A binder for this glutaredoxin, a small redox protein from Methanomicrobiaceae, has a mixed surface to satisfy. Across its loops and short stretches of helix, hydrophobic side chains lie close to acidic and basic ones, so covering the greasy parts risks burying a charge without a partner. The binder here was a 124-residue nanobody. Every structure and outcome below was computed, and no affinity was measured.

Target sequence: MEFTHIEGDGHIAVTLFSLSTCGHCKRTKAFLEENGVAYDYIDVDLLDGDTLTEVYDLVKTYNPRGSFPTLVIGERKTVIVGDRLDEIASALELAV

Starting nanobody: EVQLVESGGGLVQPGGSLRLSCAASGRIFSNHGEGWYRQAPGKGRELVAGIRSLSGDTGYADSVKGRFTISRDNAKNTLYLQMNSLRPEDTAVYYCAFLNFEDLSGEVDMKLYWGQGTLVTVSS

Predicted starting complex, target first:
């Protein structure tokens, strides 16, 4: 599977599972970029075949509902589901 | 919950035709896309044909272009695959797949559904 990398402050690993047409996902991407956060994302709805199935199953290991956005932060794999920007800011220790 | 039931498989001679059906039942909240996949013995599952619900755009694997046609009957909530000019290499178990989206507070739930499969055998 191939993630898209967005440049920024990269001392905390940030991975975003998203859907390309999802407003909640777009809001999360915008928030991360406005705050200069480096992250990797994949738009799961643009995948096909076995790759789609594999990535969706991976999402469910973090978020059993299999919903988007699903954000995975740091070594301890802190998972934030949805466009909960206040929780994202806290987990990344942003001064927002 | 959505359930998918494939039908229309069977034994057919090379050059023949079959029409596969995939009937969806249960609550369909928002259909984003549907497709047919196939798996030959000892091989991985491959995409055969897809249709996007919003645009109606269709896509086909190169190996089936011009021979297979995907279509949908919205009134019956049924996905079809018309297979013409069948070849022995089309022999496989055919699966339908259905991608459903539900917009929830702050998130979108994506659910991928698979049918049980229907066997197509193309042989003299």
């Amino acid at each position: 599977m191939e993630f898209t990398h967005i440049e920024g402050d990269g001392h905390i690993a940030v991975t975003l599972f998203s859907l390309s047409t999802c407003g909640h996902c777009k809001r999360t991407k915008a928030f991360l970029e406005e705050n200069g956060v480096a992250y990797d994302y994949i738009d799961v709805d643009l995948l096909d075949g076995d790759t789609l199935t594999e990535v969706y199953d991976l999402v469910k290991t973090y978020n059993p509902r299999g919903s988007f956005p699903t954000l995975v932060i740091g070594e301890r794999k802190t998972v934030i589901v949805g466009d909960r920007l206040d929780e994202i800011a806290s987990a990344l220790e942003l001064a927002v | 919950e959505v359930q998918l039931v494939e039908s229309g498989g069977g034994l057919v001679q090379p050059g023949g035709s079959l029409r596969l059906s995939c009937a969806a039942s249960g609550r369909i909240f928002s259909n984003h896309g549907e497709g047919w996949y196939r798996q030959a013995p000892g091989k991985g599952r491959e995409l055969v044909a897809g249709i996007r619900s919003l645009s109606g755009d269709t896509g086909y694997a190169d190996s089936v272009k011009g021979r297979f046609t995907i279509s949908r009957d919205n009134a019956k909530n049924t996905l079809y695959l018309q297979m013409n000019s069948l070849r022995p290499e089309d022999t496989a178990v055919y699966y339908c797949a259905f991608l459903n989206f539900e917009d929830l507070s702050g998130e979108v739930d994506m659910k991928l559904y698979w049918g049980q499969g229907t066997l197509v055998t193309v042989s003299s």

Residues are numbered sequentially along each chain, not by an antibody scheme, and mutations always refer to the binder.

The starting model bound mainly through its third complementarity-determining loop, CDR3. There, Phe101, Val108, Met110 and Leu112 made hydrophobic contacts, while Asp103, Glu107 and several backbone groups made polar ones. Each step was built on the best design so far and compared with it.

In the first step, F101Y/V108Y/K111T reduced predicted binding. The binder's Phe101 had rested against the target's Leu19 and Asp45, and Val108 against Leu19 and Cys22, with its backbone hydrogen-bonded to that of Phe68. Lys111 had only grazed the target's Tyr56. The variant could not be placed reliably, so its new contacts are unknown, but two larger side chains near Leu19 may have crowded the site.

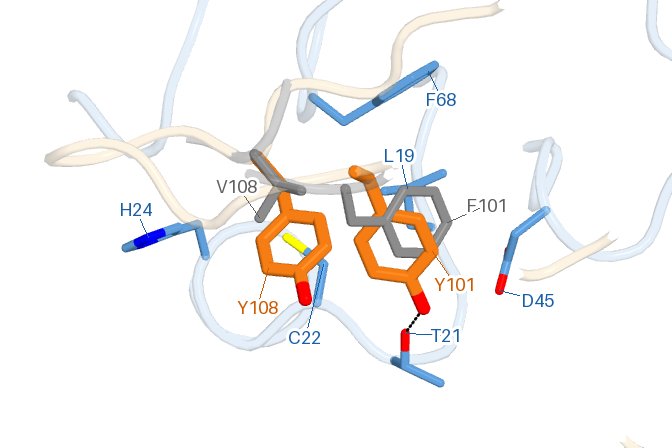
V108Y and F101Y near the target's Leu19, Cys22, Asp45 and Phe68, with old side chains in gray, new ones in orange and target residues in blue. The close-ups each come from a single predicted structure, whose polar contacts are dashed; the discussion ignores those that don't recur across predictions.

D103N/L104F/G106P left predicted binding essentially unchanged. Asn103 kept the hydrogen bond to the target's His24, suggesting that it needs no negative charge. Phe104 lay against the target's Arg65, and the backbone bond from position 104 to His24 gave way to one from Pro106. The proline also kept the backbone link to Asp83 and touched Gly82 and Arg84, while the binder's Glu107 reached Val81 and formed a salt bridge with Arg84. These extra contacts brought no net gain, and the starting design was kept.

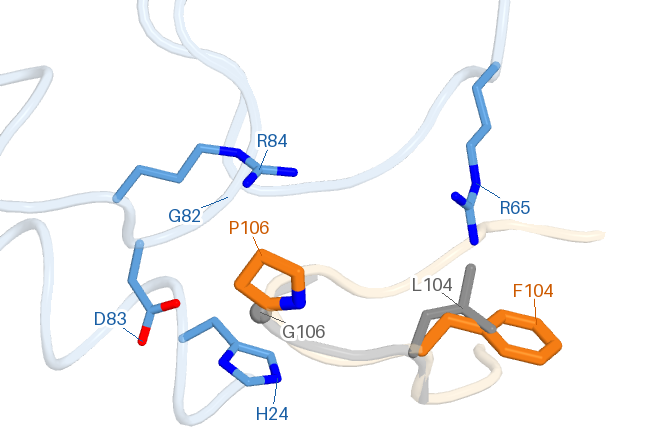
G106P and L104F with the target's His24, Arg65, Gly82, Asp83 and Arg84.

With F101H/V108F, the modelled interaction got weaker, and no dependable arrangement of the complex emerged. Both original residues had packed against the target's Leu19. Histidine is more polar than phenylalanine, and a phenyl ring needs much more room than valine, so either mutation could have disturbed that patch.

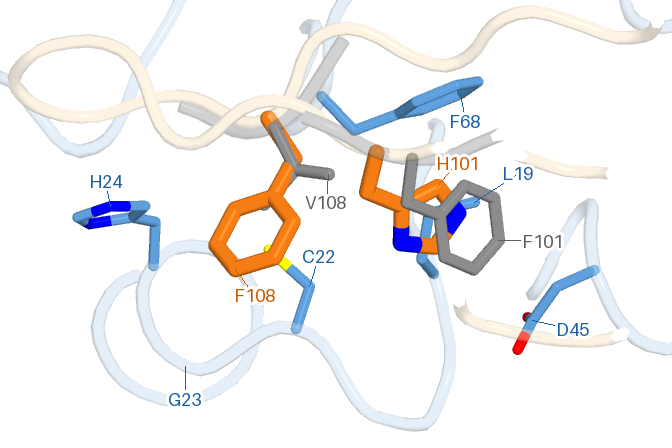
V108F and F101H beside the target's Leu19, Cys22, Asp45 and Phe68.

L104D/M110S/K111F was computed to be unfavorable, leaving the binder's position uncertain. Met110 had reached the target's Val44, Tyr56 and Phe68, a hydrophobic cluster that a short, polar serine would struggle to cover. That is a plausible cause, although the new charge at 104 and the ring at 111 may have contributed.

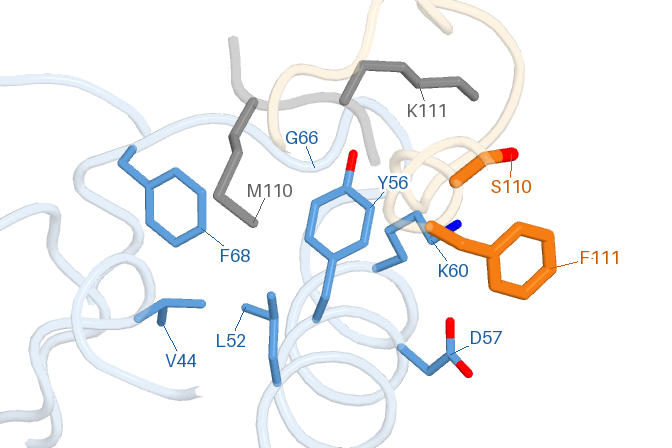
M110S and K111F laid onto the earlier design's pose, near the target's Val44, Tyr56 and Phe68.

After V108Y/L112S, predicted binding was weaker. The binder's Leu112 had packed against the target's Tyr56, and serine offers little nonpolar surface to an aromatic ring. Tyrosine again replaced the compact valine beside the target's Cys22. With no trustworthy model of the complex, the two effects could not be separated.

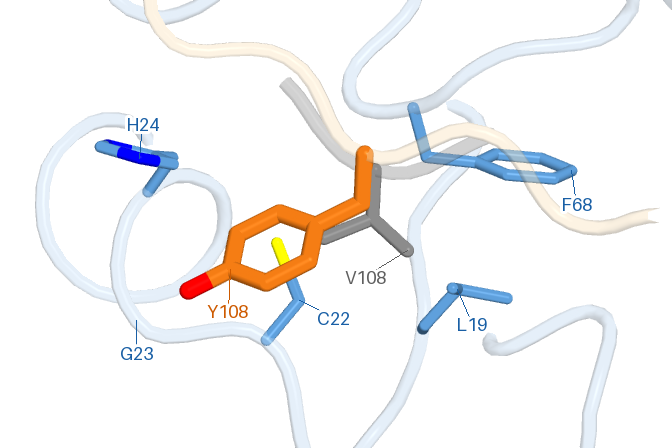
V108Y among the target's Leu19, Cys22, His24 and Phe68.

The pair V108I/K111D was predicted to be harmful. Isoleucine adds just one carbon to valine, so the space by the target's Leu19 and Cys22 may be tight. However, the charge at 111 was also reversed, and the binding mode was too uncertain to show which mattered.

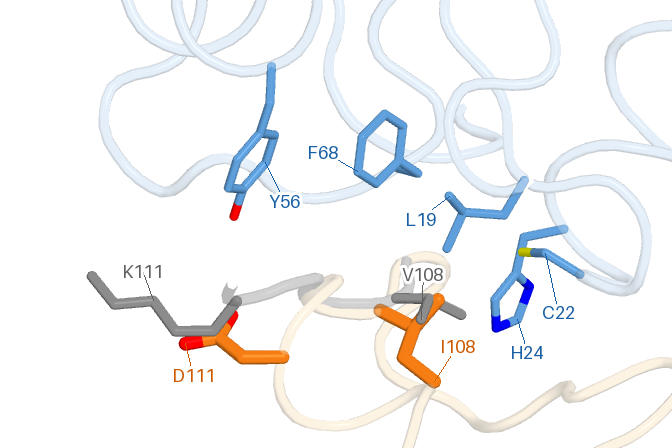
V108I and K111D with the target's Leu19, Cys22, Tyr56 and Phe68.

G106L/K111L lowered predicted binding and gave no well-defined complex. The binder's Gly106 had bonded backbone to backbone with the target's Asp83, and Lys111 had scarcely met the target. Since proline had been accommodated at 106, a strict need for glycine is unlikely, and the old contacts do not explain this result.

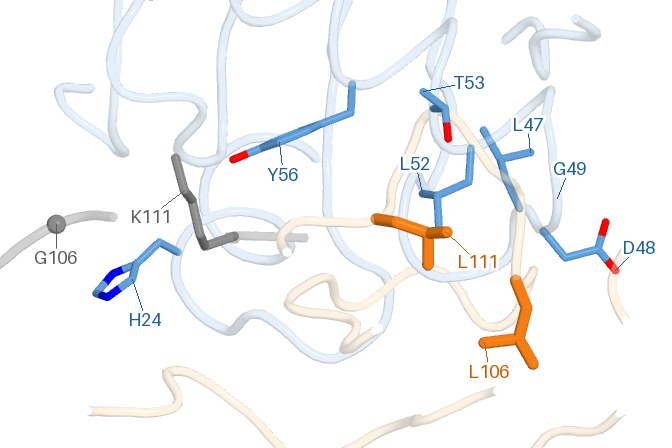
G106L and K111L laid onto the earlier design's pose, with the target's His24, Leu52 and Tyr56.

For D103T/V108M/M110V, the modelled interaction was weaker and the docking unreliable. Threonine might not reach the target's His24 as Asp103 had. The other two mutations swapped a short side chain and a long one, preserving overall hydrophobicity but perhaps overfilling the space by the target's Cys22 while falling short of Tyr56 and Phe68.

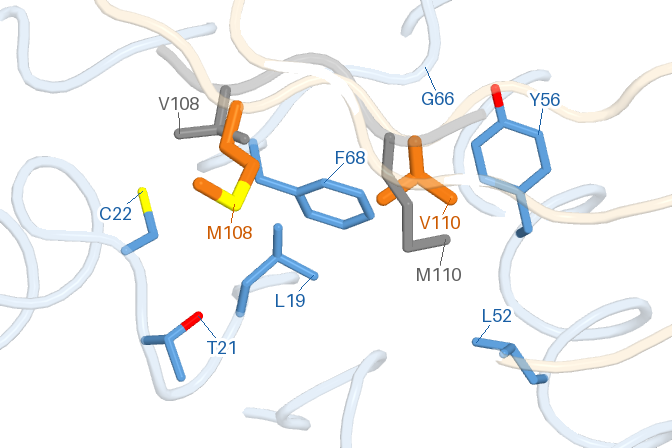
M110V and V108M near the target's Leu19, Cys22, Tyr56 and Phe68.

The next step, F101I/L104F/V108L, was computed to be unfavorable, with no settled placement on the target. Phe104 had already appeared in a neutral variant, which casts more suspicion on the two residues that had shared the target's Leu19. Both stayed hydrophobic, so shape may matter here as well as greasiness.

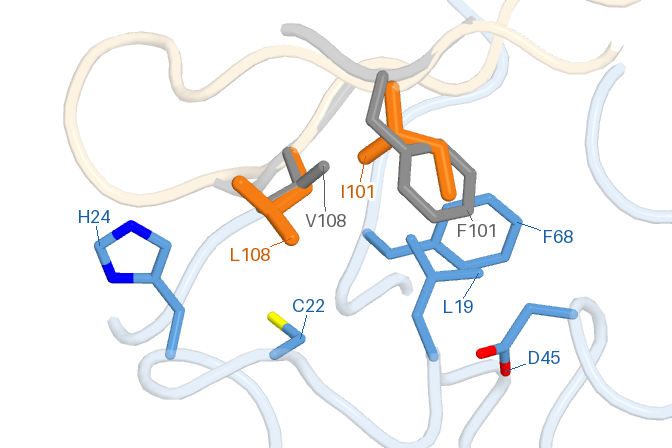
V108L and F101I around the target's Leu19, Cys22, Asp45 and Phe68.

V108L/L112F also reduced predicted binding. It enlarged the side chains that had met the target's Leu19 and Cys22 on one side and Tyr56 on the other, and the resulting model was too doubtful to interpret. Leucine branches farther from the backbone than valine, which might disturb the neighboring backbone bond to the target's Phe68.

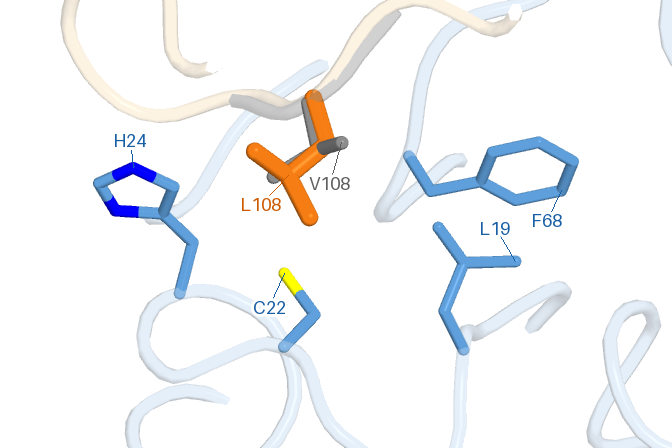
V108L beside the target's Leu19, Cys22, His24 and Phe68.

With L104F/L112K, predicted binding was weaker and the binder found no convincing position. The bond from Leu104 to the target's His24 had used the backbone, and phenylalanine had been tolerated there in other company. Lysine is the likelier problem, since it put a charge where Leu112 had covered the target's Tyr56.

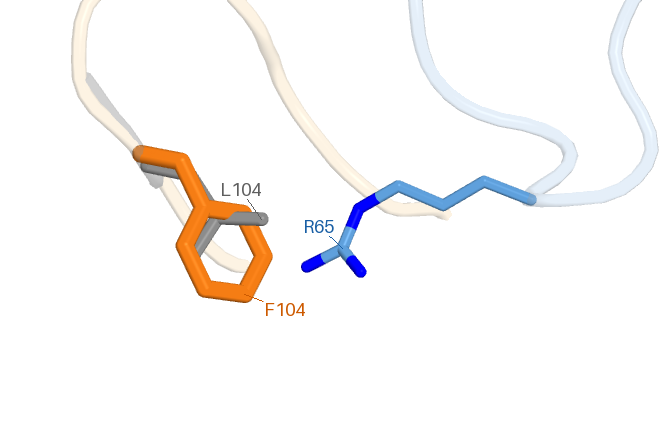
L104F and the target's Arg65.

G106T/E107T/L112F was predicted to be harmless, though no improvement, so the starting design stayed. Thr106 preserved the backbone bond to the target's Asp83. Position 107 lost its salt bridge to Arg65 and hydrogen bond to Ser67; instead, threonine packed against Ser67, Phe68 and Val81 and bonded to His24 through its backbone. Phe112 spread across the target's Leu52, Thr53 and Tyr56. Its acceptance here points toward V108L as the trouble in the earlier pair.

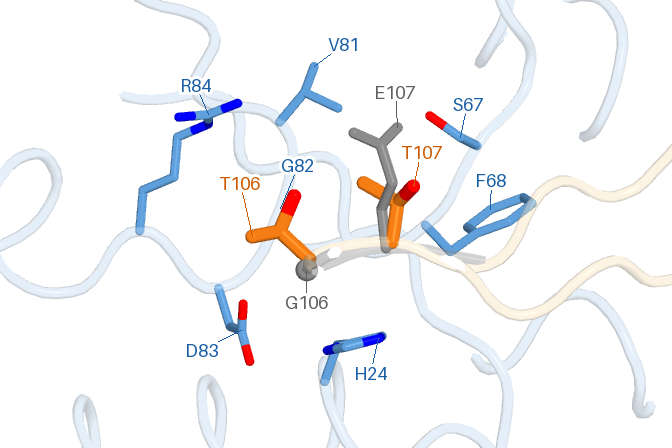
E107T and G106T with the target's His24, Ser67, Phe68, Val81 and Asp83.

D103S/V108L/M110N weakened the modelled interaction, and the new contacts could not be established. Serine shortened the side chain that had bonded to the target's His24, leucine again enlarged position 108, and asparagine put a polar amide where methionine had met the target's Val44, Tyr56 and Phe68. Any of these could have been costly.

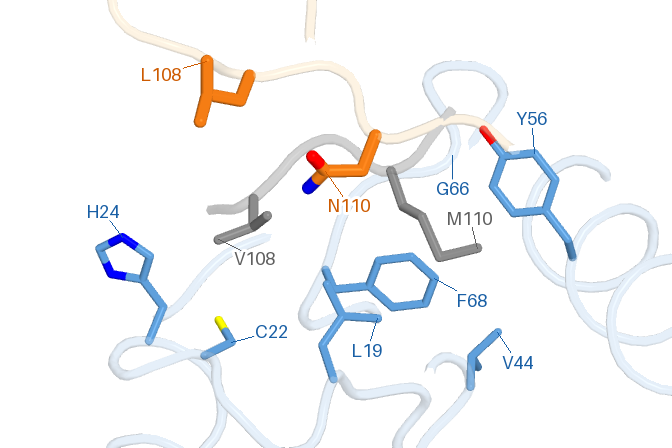
M110N and V108L laid onto the earlier design's pose, near the target's Leu19, Cys22, Tyr56 and Phe68.

V108Y/L112F was predicted to be harmful, again without a credible complex. Because Phe112 had fitted against the target's Tyr56 in another variant, the more probable cause was tyrosine crowding the target's Leu19 and Cys22, where valine had sat.

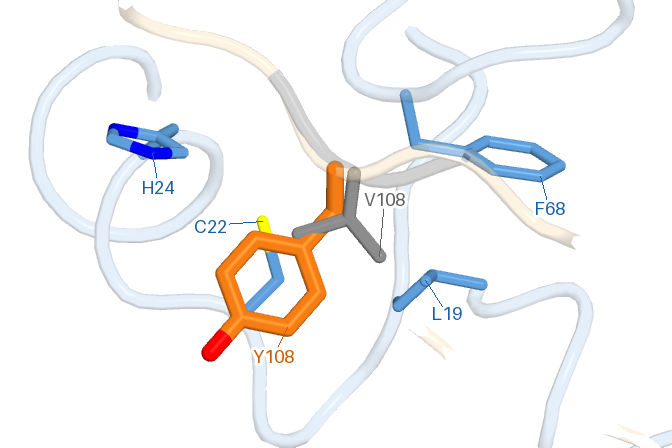
V108Y against the target's Leu19, Cys22, His24 and Phe68.

Predicted binding fell with R52G/L112Y, and the binder's orientation became uncertain. Its Arg52, in CDR2, had only brushed the target's Asp45, so little direct contact was at stake. Glycine may have loosened that loop, or the hydroxyl of Tyr112 may have fitted poorly near the target's Tyr56, but the contacts do not settle it.

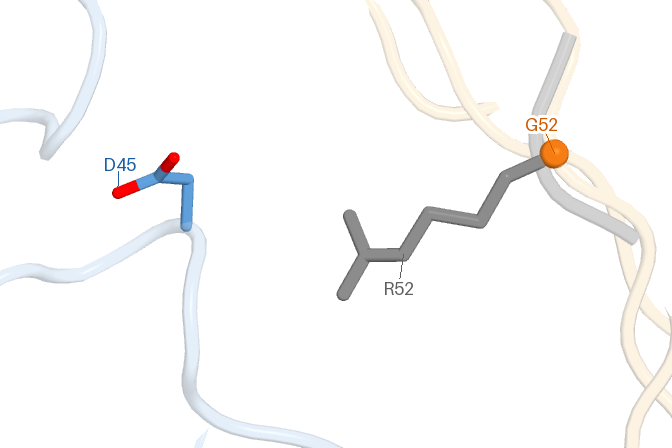
R52G laid onto the earlier design's pose, beside the target's Asp45.

H32R/F101L/D103E made no appreciable difference to predicted binding and was not kept. In CDR1, His32 had hardly reached the target's Thr21 and Asp45, whereas Arg32 packed against Asp45 and formed a salt bridge with it. Meanwhile, Leu101 gave up most of phenylalanine's packing, only skimming the target's Leu19, and Glu103 maintained the bond to His24. A gain and a loss may have cancelled.

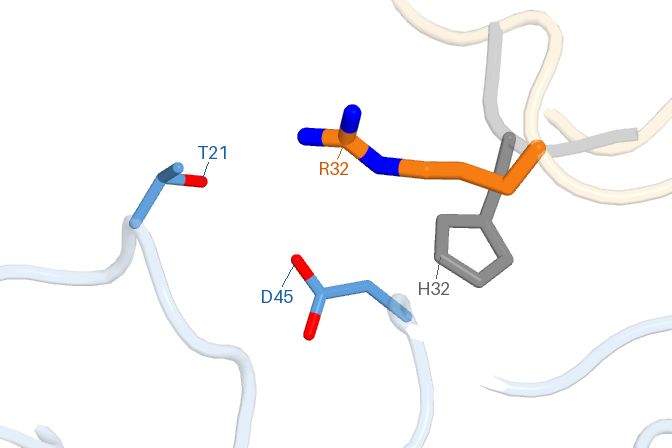
H32R with the target's Thr21 and Asp45, the old binder laid onto the new pose.

With R52Y/E107S, predicted binding was much stronger, and this became the best design so far. Unlike the loosely engaged arginine, the binder's Tyr52 packed against the target's Thr21 and hydrogen-bonded to Asp45, using both the nonpolar and polar character of tyrosine. Ser107 gave up glutamate's salt bridge to Arg65 and bond to Ser67, making only light contact with the surrounding residues.

The framework also engaged more. The binder's Tyr37 packed against the target's Asp48, and its Arg45 made backbone hydrogen bonds to Gly49 and Asp50, although Met110 lost touch with the target's Val44. A smaller residue at 107 may have let the binder settle differently, but neither mutation was tested alone, so the credit belongs to the pair.

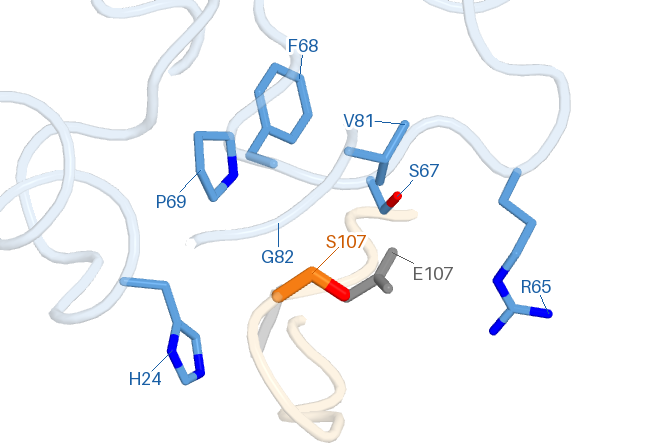
E107S among the target's His24, Arg65, Ser67, Phe68, Pro69 and Gly82.

Built on that design, L99A/S107N/L112P greatly reduced predicted binding, and no reliable complex remained. The binder's Leu99 had packed against the target's Asp45, and Leu112 against Leu52 and Tyr56. Alanine would remove much of the first contact, while proline could both shrink the second and distort the end of CDR3. Asparagine also added bulk at 107. These mutations were discarded.

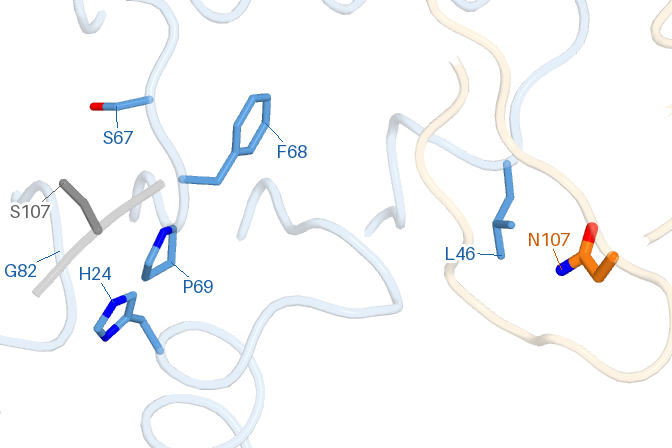
S107N laid onto the earlier design's pose, with the target's His24, Ser67, Phe68, Pro69 and Gly82.

N31D/D109E/K111E improved predicted binding over the R52Y/E107S design and was carried forward. In that parent, Asp109 formed a salt bridge with the target's Arg65; the longer Glu109 kept it and added packing against the same residue. Glu111 only grazed the target's Tyr56, without lysine's slight contact with Arg65, and position 31 had no persistent contact before or after. Elsewhere, the binder's Trp114 gained packing against the target's Leu52, while Leu104 lost its backbone bond to His24. A better charge match near Arg65 is a reasonable inference, though no mutation was isolated.

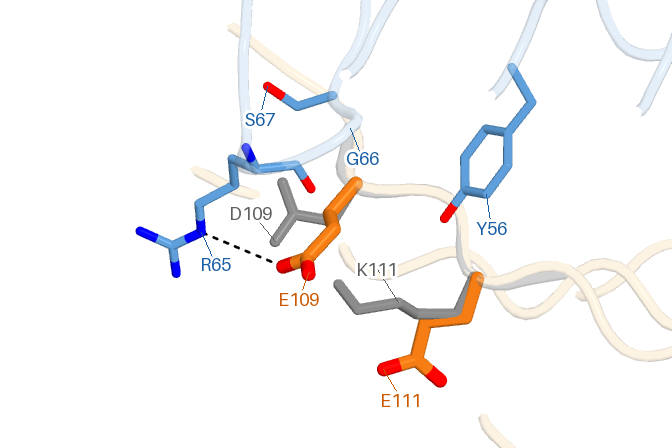
D109E and K111E near the target's Tyr56, Arg65, Gly66 and Ser67.

The best design overall therefore carried N31D/R52Y/E107S/D109E/K111E. Its predicted binding was much stronger than that of the starting nanobody, and its interface was modelled with confidence.

Final nanobody: EVQLVESGGGLVQPGGSLRLSCAASGRIFSDHGEGWYRQAPGKGRELVAGIYSLSGDTGYADSVKGRFTISRDNAKNTLYLQMNSLRPEDTAVYYCAFLNFEDLSGSVEMELYWGQGTLVTVSS

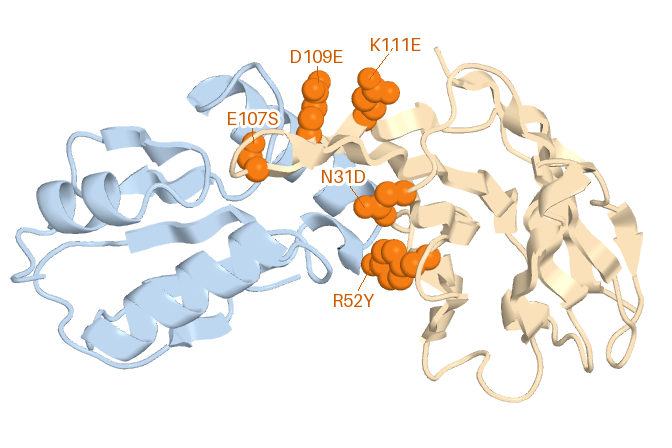
The whole final complex, with the target in pale blue, the binder in pale orange and side chains that differ from the start as orange spheres.

For this target, the predictions favor a closely fitted hydrophobic core in CDR3. That means a compact valine at 108 against the target's Leu19 and Cys22, phenylalanine at 101 on Leu19, a long nonpolar methionine at 110 reaching Leu19, Tyr56 and Phe68, and leucine, or possibly phenylalanine, at 112 over Leu52 and Tyr56. Backbone bonds from positions 106, 108 and 110 to the target's Asp83, Phe68 and Gly66 hold the loop in place.

Around that core, the models favor a hydrogen-bonding side chain at 103 for the target's His24, tyrosine at 52 for Thr21 and Asp45 together with a small serine at 107, and glutamate at 109 for Arg65, accompanied by acidic residues at 31 and 111. The binder's Leu99 covers the target's Asp45, and its framework residues Tyr37, Arg45, Leu47 and Trp114 meet the target between Asp48 and Thr53.

The predictions argue against enlarging position 108, shortening 110 or making it polar, and putting serine, lysine or proline at 112. Every such variant had weaker predicted binding, although each also carried other mutations, so these warnings rest on patterns across steps.